# Substitutions in a minibinder against UPF0231 protein OA57_07770

The target was UPF0231 protein OA57_07770, from Pasteurellaceae.

Target sequence: MDFQFRYDHLGRTVAACSMEHEAIANWINSEIYADQQKLAEVFMLVDAVKRSANPQQEQRLIGHEFSLSLNAEEVMVQANSLAFDSNDELEDGFSYYDQESLAFCGLEDFERFIAQYRTFIQGD

Starting binder sequence: SPKYSAKEIAKIKKSFRHYEDQLNTPNMQEYIKENGGKGDDSLKGRIYAHYKKIYEKHKAMLEEAANQ

Co-folded model of the target and the binder:
Amino acid sequence: MDFQFRYDHLGRTVAACSMEHEAIANWINSEIYADQQKLAEVFMLVDAVKRSANPQQEQRLIGHEFSLSLNAEEVMVQANSLAFDSNDELEDGFSYYDQESLAFCGLEDFERFIAQYRTFIQGD
Amino acid sequence: SPKYSAKEIAKIKKSFRHYEDQLNTPNMQEYIKENGGKGDDSLKGRIYAHYKKIYEKHKAMLEEAANQ
């Protein structure tokens, strides 16, 4: 998973991800947006799935626009609006629509992403 | 008239290779073998169903593009 962090012209943090992971960037920009307490909750969920005796045990964090689902192996980010529509409607805007609204990565990749985001928003 | 521009075809090819690579990881192949390729309601099962759906869609689009 490729990603980068920058500040925009207003000094706001912006995360960007590679094509197949855009929804993960959209999630962190909208649901977390440099909020240290919200980010700490995400790290707590990661720790919970890593400590689980069942690696398939799923944890969820329901946001306003995006929801996070994870277990010890995988992470899914899904737009809440997508939950009302069938994925069969992807034929017209397939890659752009899916990439903005639904993404998956391994837990290790996700941990690296949120750890580097935390470092970035702390101003190091 | 062509349905896909050269730029769109390049994006579809890149996306296709990504989903193909994800389906061919040892971990995903083991899951597919254990579940007989049917999937289930687990997180990995939902990931598999999504990757398979997009893979087949891009494959069909690339075949269509080759014939335009």
């Amino acid at each position: 998973m490729d990603f980068q962090f920058r500040y925009d012209h207003l000094g706001r943090t912006v995360a960007a991800c590679s094509m197949e992971h855009e929804a993960i960037a959209n999630w962190i920009n909208s649901e977390i947006y440099a909020d240290q307490q919200k980010l700490a909750e995400v790290f707590m969920l990661v720790d919970a799935v890593k400590r689980s005796a069942n690696p398939q045990q799923e944890q969820r964090l329901i946001g306003h626009e995006f929801s996070l689902s994870l277990n010890a192996e995988e992470v899914m980010v899904q737009a809440n609006s997508l939950a009302f529509d069938s994925n069969d409607e992807l034929e017209d805007g397939f890659s752009y629509y899916d990439q903005e609204s639904l993404a998956f990565c391994g837990l290790e990749d996700f941990e690296r992403f949120i750890a580097q985001y935390r470092t970035f928003i702390q101003g190091d | 008239s062509p349905k896909y521009s050269a730029k769109e075809i390049a994006k579809i090819k890149k996306s296709f290779r990504h989903y193909e690579d994800q389906l061919n990881t040892p971990n995903m192949q083991e899951y597919i073998k254990e579940n007989g390729g049917k999937g289930d309601d687990s997180l990995k099962g939902r990931i598999y169903a999504h990757y398979k759906k997009i893979y087949e869609k891009h494959k069909a689009m690339l075949e269509e593009a080759a014939n335009q």

Every structure and outcome described here was predicted by computation, not measured.

## 1. F16Y and M61K

The first candidate combined F16Y in the binder's helix 1 with M61K in helix 3, and was computed to be neutral against the starting design, which remained the baseline. Neither position held a steady contact with the target, before or after. The binder shifted, but the added hydroxyl and charge found no lasting partners.

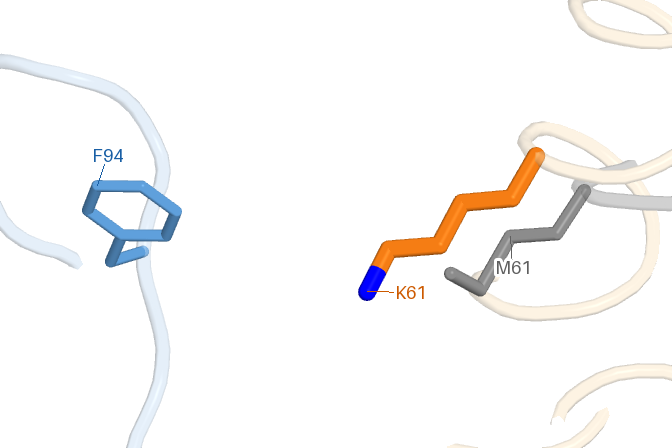
M61K near target Phe94, with the old side chain in gray, the new one in orange and the target in blue. Each close-up shows one of several predicted models, with close polar atoms joined by dashes; the text counts only contacts that most of the models share.

## 2. K44Y

K44Y, in helix 3, underperformed the baseline in silico. Binder Lys44 had formed salt bridges with target Glu73 and Glu74, and also rested against the latter. With tyrosine there, the binder could not be placed reliably, probably because a neutral ring cannot replace a positive charge beside two carboxylates.

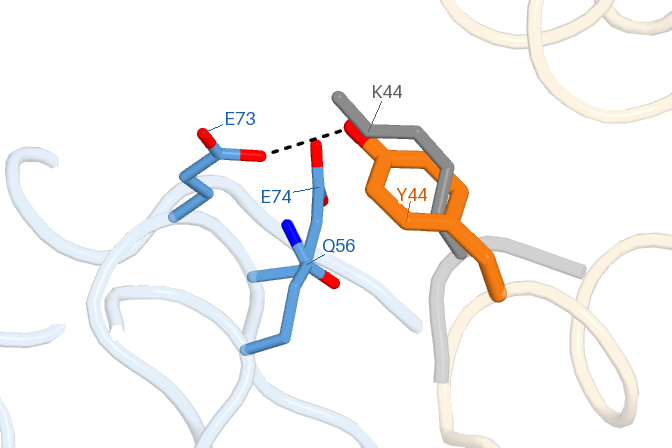
K44Y beside target Gln56, Glu73 and Glu74.

## 3. L43R

The neighboring substitution, L43R, was computed to be unfavorable. Binder Leu43 had nestled against Ser69, Leu70, Glu74 and Met76 on the target's strands, and the arginine candidate had no well-defined binding mode. Despite the nearby acid, this partly nonpolar patch seemed ill-suited to a long, charged side chain.

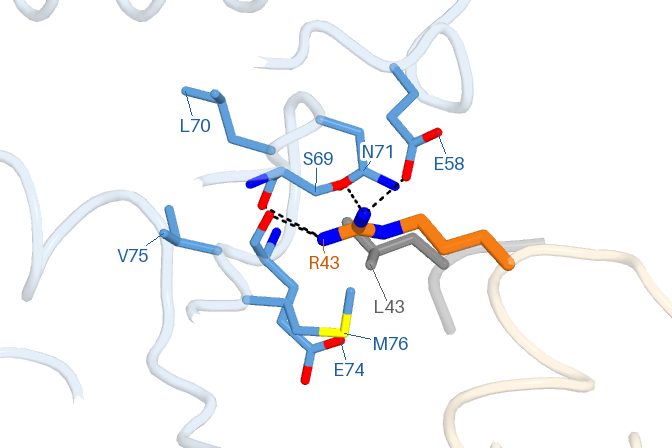
L43R among target Ser69, Leu70, Glu74, Met76 and their neighbors.

## 4. R46H and K53E

Together, R46H and K53E in helix 3 underperformed in silico. Binder Arg46 had made a salt bridge to target Glu58, although it lay near the like charge of target Arg60, while binder Lys53 only grazed target Asp88. The new complex was too uncertain to interpret. A shorter, mostly neutral histidine would plausibly lose the bridge, but the pairing left the blame unassigned.

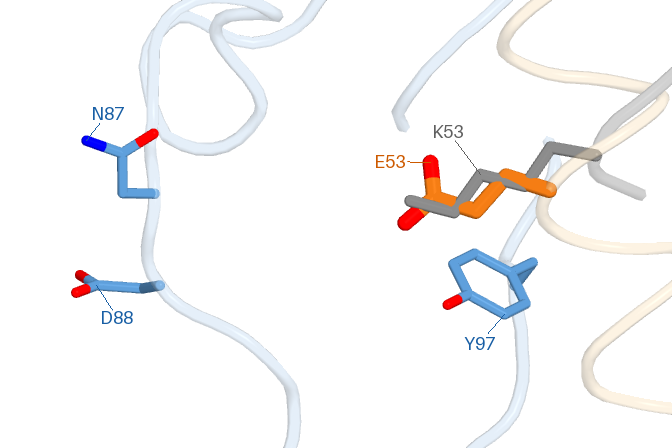
K53E with target Asn87, Asp88 and Tyr97.

## 5. I12V and S15D

I12V and S15D, both in helix 1, left the computed standing about unchanged. Neither original residue had a steady contact. In a shifted pose, binder Val12, Tyr4 and Glu8 met target Phe94, while Asp15 stayed unpaired and binder His18 came away from target Glu20. The gains and the loss may have offset each other, and the baseline stayed.

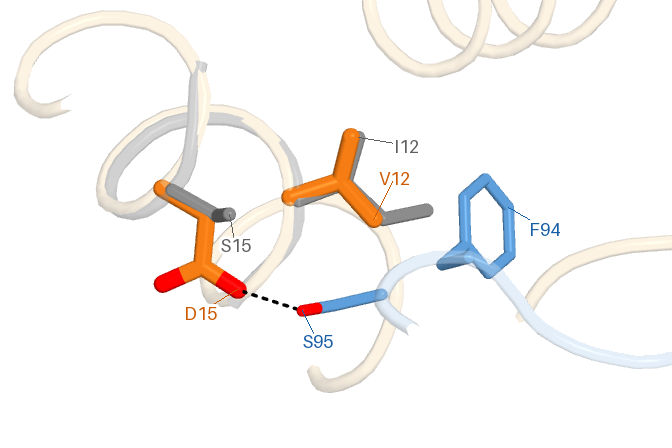
S15D and I12V near target Phe94 and Ser95, with the old binder superposed on the new pose.

## 6. L43I

The L43I candidate ran level with the baseline in silico and was not kept. Like leucine, binder Ile43 touched target Ser69 and Leu70, but it traded Glu74 and Met76 for Glu58 and Asn71. The binder moved, and its His18 lost contact with target Glu20. The patch apparently tolerated different branching when size and hydrophobicity were preserved.

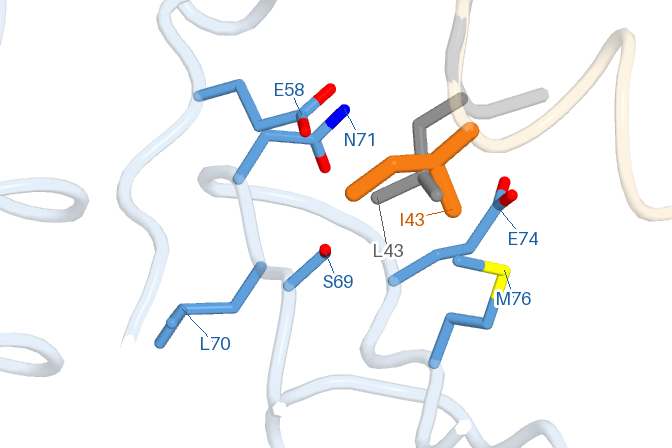
L43I against target Glu58, Ser69, Leu70, Asn71, Glu74 and Met76.

## 7. I12F

Placing an aromatic ring in helix 1 with I12F was computed to be neutral. Although the pose changed, binder Phe12 engaged the target no more steadily than isoleucine had. The extra hydrophobic surface seemed to go unused, and Ile12 was retained.

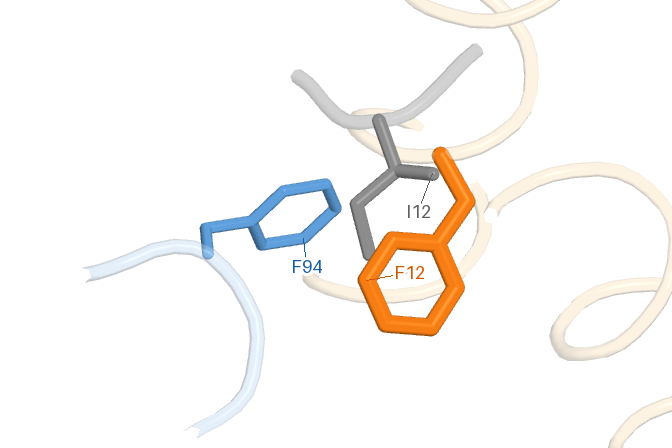
I12F and target Phe94.

## 8. K53S

K53S made no appreciable difference in silico and was set aside. Binder Lys53 had only brushed target Asp88, and serine made no consistent contact. This suggested that the lysine contributed little, even with an opposite charge nearby.

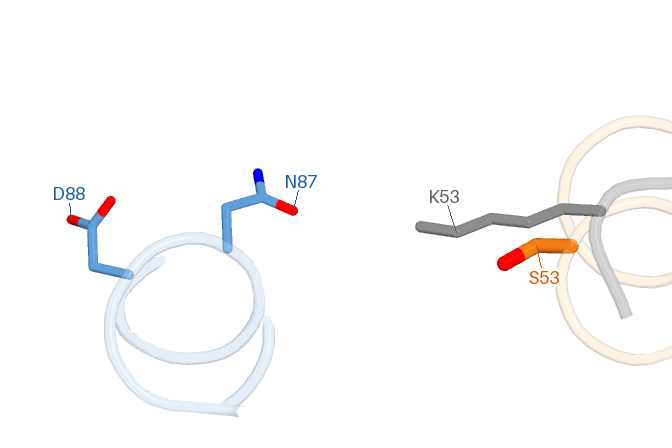
K53S near target Asn87 and Asp88.

## 9. G39A and K53E

Combining G39A, in a binder loop, with K53E outperformed the baseline by a wide margin in silico, and both were carried forward. Position 39 had no steady target contact before or after, and Glu53 gave up lysine's faint touch on target Asp88. The pose shifted, bringing binder Met61 against target Tyr96.

These contacts did not explain so large a gain. Alanine may have restricted a flexible loop, or the charge reversal may have changed how helix 3 settled, but neither was tested alone. The result did make R46H the likelier culprit in candidate 4, which also carried K53E.

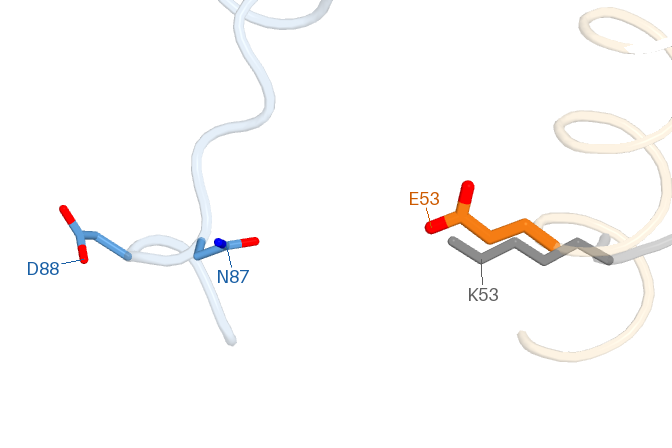
K53E alongside target Asn87 and Asp88.

## 10. K11M and L43M

K11M in helix 1, paired with L43M, was computed to be strongly unfavorable against the new baseline. Binder Lys11 had scarcely reached target Met19, whereas Leu43 sat against target Ser69, Leu70, Asn71, Glu74 and Met76. No dependable arrangement emerged for the candidate. Replacing the well-seated leucine with a longer, more flexible chain was the likelier cause, though losing the lysine could have contributed.

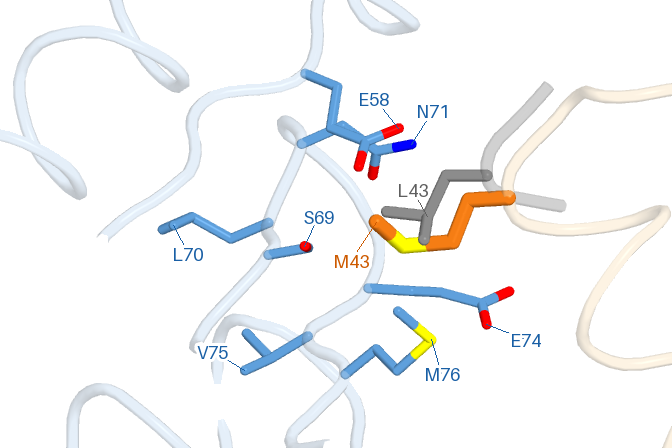
L43M among target Ser69, Leu70, Asn71, Glu74 and Met76.

## 11. Y51A

Y51A, in helix 3, was computed to be favorable and entered the baseline. Binder Tyr51 had leaned on target Phe104, which alanine only just reached. Meanwhile, binder Ile47 gained contact with target Met76, and binder Met61 left target Tyr96. Removing the ring may have let the helix sit better on the target's strands: a large side chain can make contact and still be in the way.

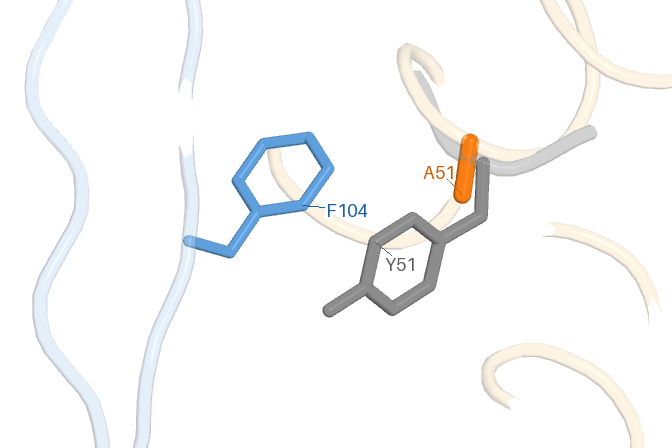
Y51A facing target Phe104.

## 12. Q22K and N27S

With Q22K in helix 1 and N27S in helix 2, the candidate outperformed the baseline in silico and replaced it. Binder Gln22 had merely skimmed target Phe104. Lys22 lay against that ring and formed a salt bridge with target Glu74, a good match for a hydrocarbon stem with a charged tip. Binder Lys14 also gained contact with target Glu20, while position 27 touched target Glu73 lightly before and after. The contacts pointed toward Q22K, although its effect was not isolated.

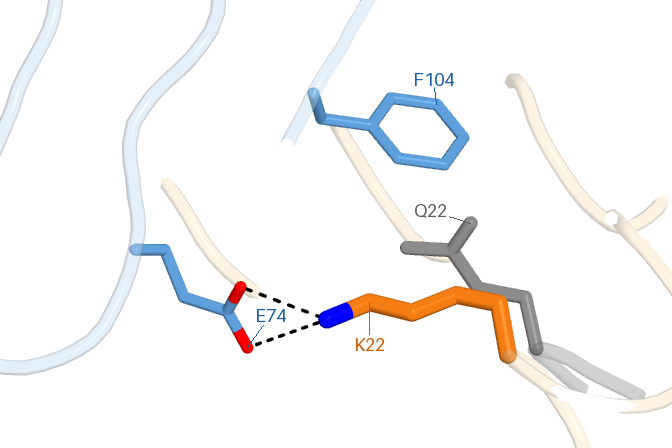
Q22K with target Glu74 and Phe104.

## 13. L43Y and I47Y

Two tyrosines in helix 3, L43Y and I47Y, underperformed severely in silico. Binder Leu43 had covered the target patch around Leu70 and Met76, and Ile47 had adjoined it on target Glu74, Met76 and Phe104. The prediction no longer settled on a convincing complex, perhaps because the bulky rings could not fit where compact aliphatic groups had sat.

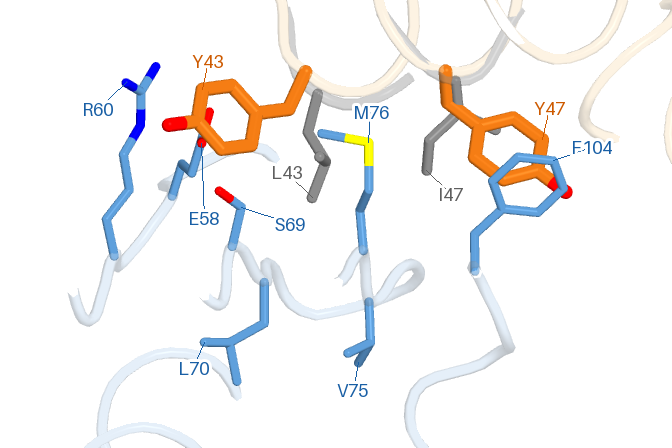
L43Y and I47Y overlaid on the baseline pose, with target residues including Leu70, Met76 and Phe104.

## 14. S15Y and R46Y

The combination of S15Y and R46Y was computed to be highly unfavorable. In the baseline, binder Ser15 hydrogen-bonded to target Gln99, and binder Arg46 paired with target Glu58. The candidate's placement was uncertain. Crowding at the small serine's site, loss of the salt bridge, or both could have outweighed any relief from repulsion by target Arg60.

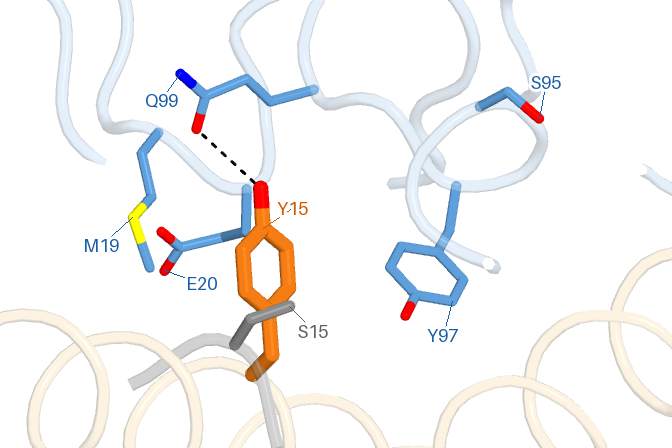
S15Y near target Met19, Glu20, Ser95, Tyr97 and Gln99.

## 15. L43E

On its own, L43E greatly underperformed the baseline in silico. Leucine's fit against the target's strands gave way to an unresolved binding mode. A carboxylate would be costly to bury beside target Leu70 and Met76, and would probably be repelled by target Glu74. Taken with L43R, this argued against either charge at binder position 43.

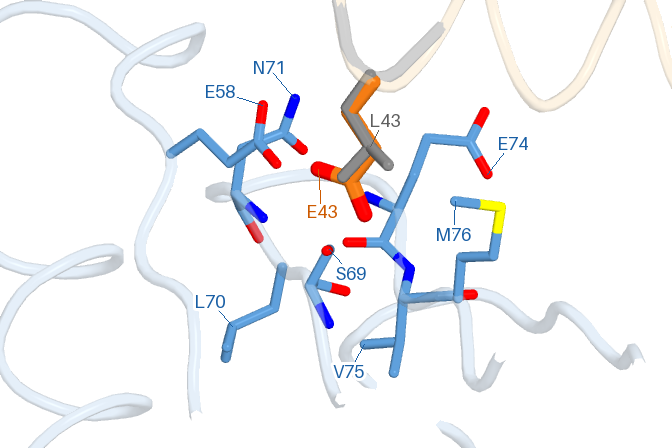
L43E overlaid on the baseline pose, amid target residues including Glu58, Leu70, Glu74 and Met76.

## 16. S27Y and L43N

S27Y with L43N was computed to be far less favorable than the baseline. Binder Ser27 had only a glancing contact with target Glu73, while Leu43 was closely engaged, and the candidate yielded no trustworthy pose. Asparagine is near leucine in size but polar, so lost hydrophobic packing was a reasonable explanation. The added bulk at position 27 could not be excluded.

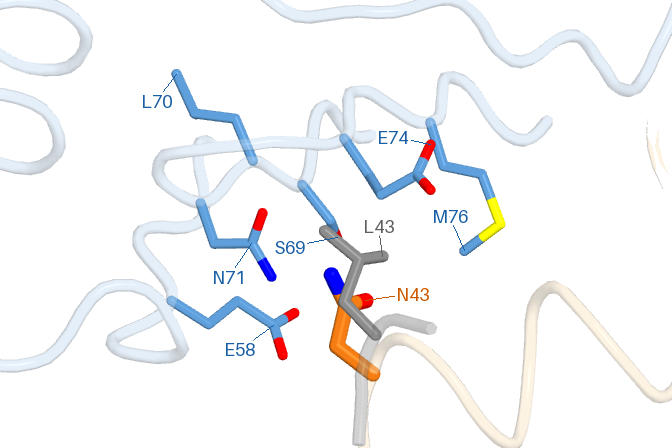
L43N superposed on the baseline pose, with target Glu58, Ser69, Leu70, Asn71, Glu74 and Met76.

## 17. I54Q

I54Q, in helix 3, outperformed the baseline in silico and was kept. Binder Ile54 had lightly touched target Asp98 and Leu102, and glutamine made similarly slight contact with Asp98 and Gln99, a polar helical surface that may suit an amide better. The clearer changes were in helix 1. Binder Lys14 left target Met19 and gained a salt bridge to Asp2 and a hydrogen bond to Ser18, while binder His18 met target His21. The benefit may therefore have been indirect.

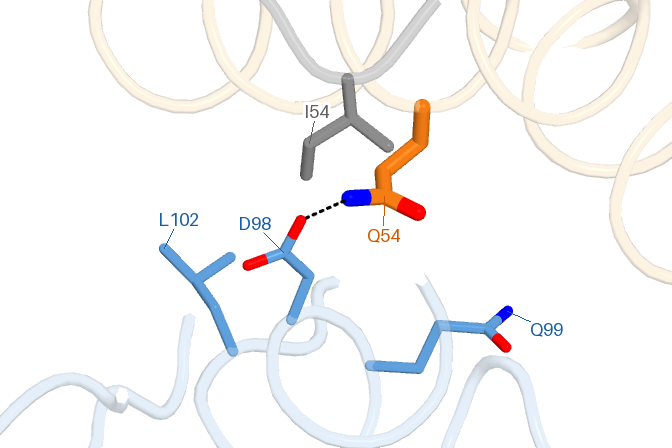
I54Q beside target Asp98, Gln99 and Leu102.

## What the target wants from a binder

The best design was candidate 17, carrying Q22K, N27S, G39A, Y51A, K53E and I54Q. It far outperformed the start in silico, and its interface was predicted with confidence.

Final binder sequence: SPKYSAKEIAKIKKSFRHYEDKLNTPSMQEYIKENGGKADDSLKGRIYAHAKEQYEKHKAMLEEAANQ

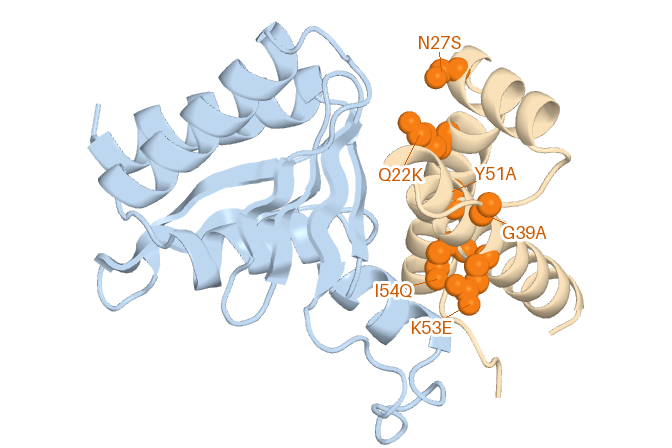
The whole final complex, with the target in pale blue, the binder in pale orange and side chains that differ from the start as orange spheres.

The predictions favored compact hydrophobic side chains where helix 3 crossed the target's strands. Binder Leu43 and Ile47 shared target Met76, His50 lay on target Leu102 and Phe104, and a small Ala51, which rested on Phe104 in the final model, was preferred to tyrosine. At position 43, only isoleucine matched leucine. Charged replacements fared worse, as did methionine, tyrosine and asparagine, though those three were each tested alongside another substitution.

Around that center, the predictions favored positive charges facing the target's acids: binder Lys44 with Glu73 and Glu74, Lys22 with Glu74, Arg46 with Glu58, and Lys14 with Asp2 and Glu20. Binder Ser15 and Tyr19 hydrogen-bonded to target Gln99, and Ser27 to target Glu73, while binder His18, Tyr19 and Lys22 gathered around target Phe104. Polar Gln54 was preferred at the rim, and Ala39 and Glu53 helped as a pair without steady contacts of their own.

The changes to avoid, on this computed evidence, were charge at position 43, loss of the basic side chain at 44 and probably 46, and bulky rings in place of small or compact residues already engaged with the target.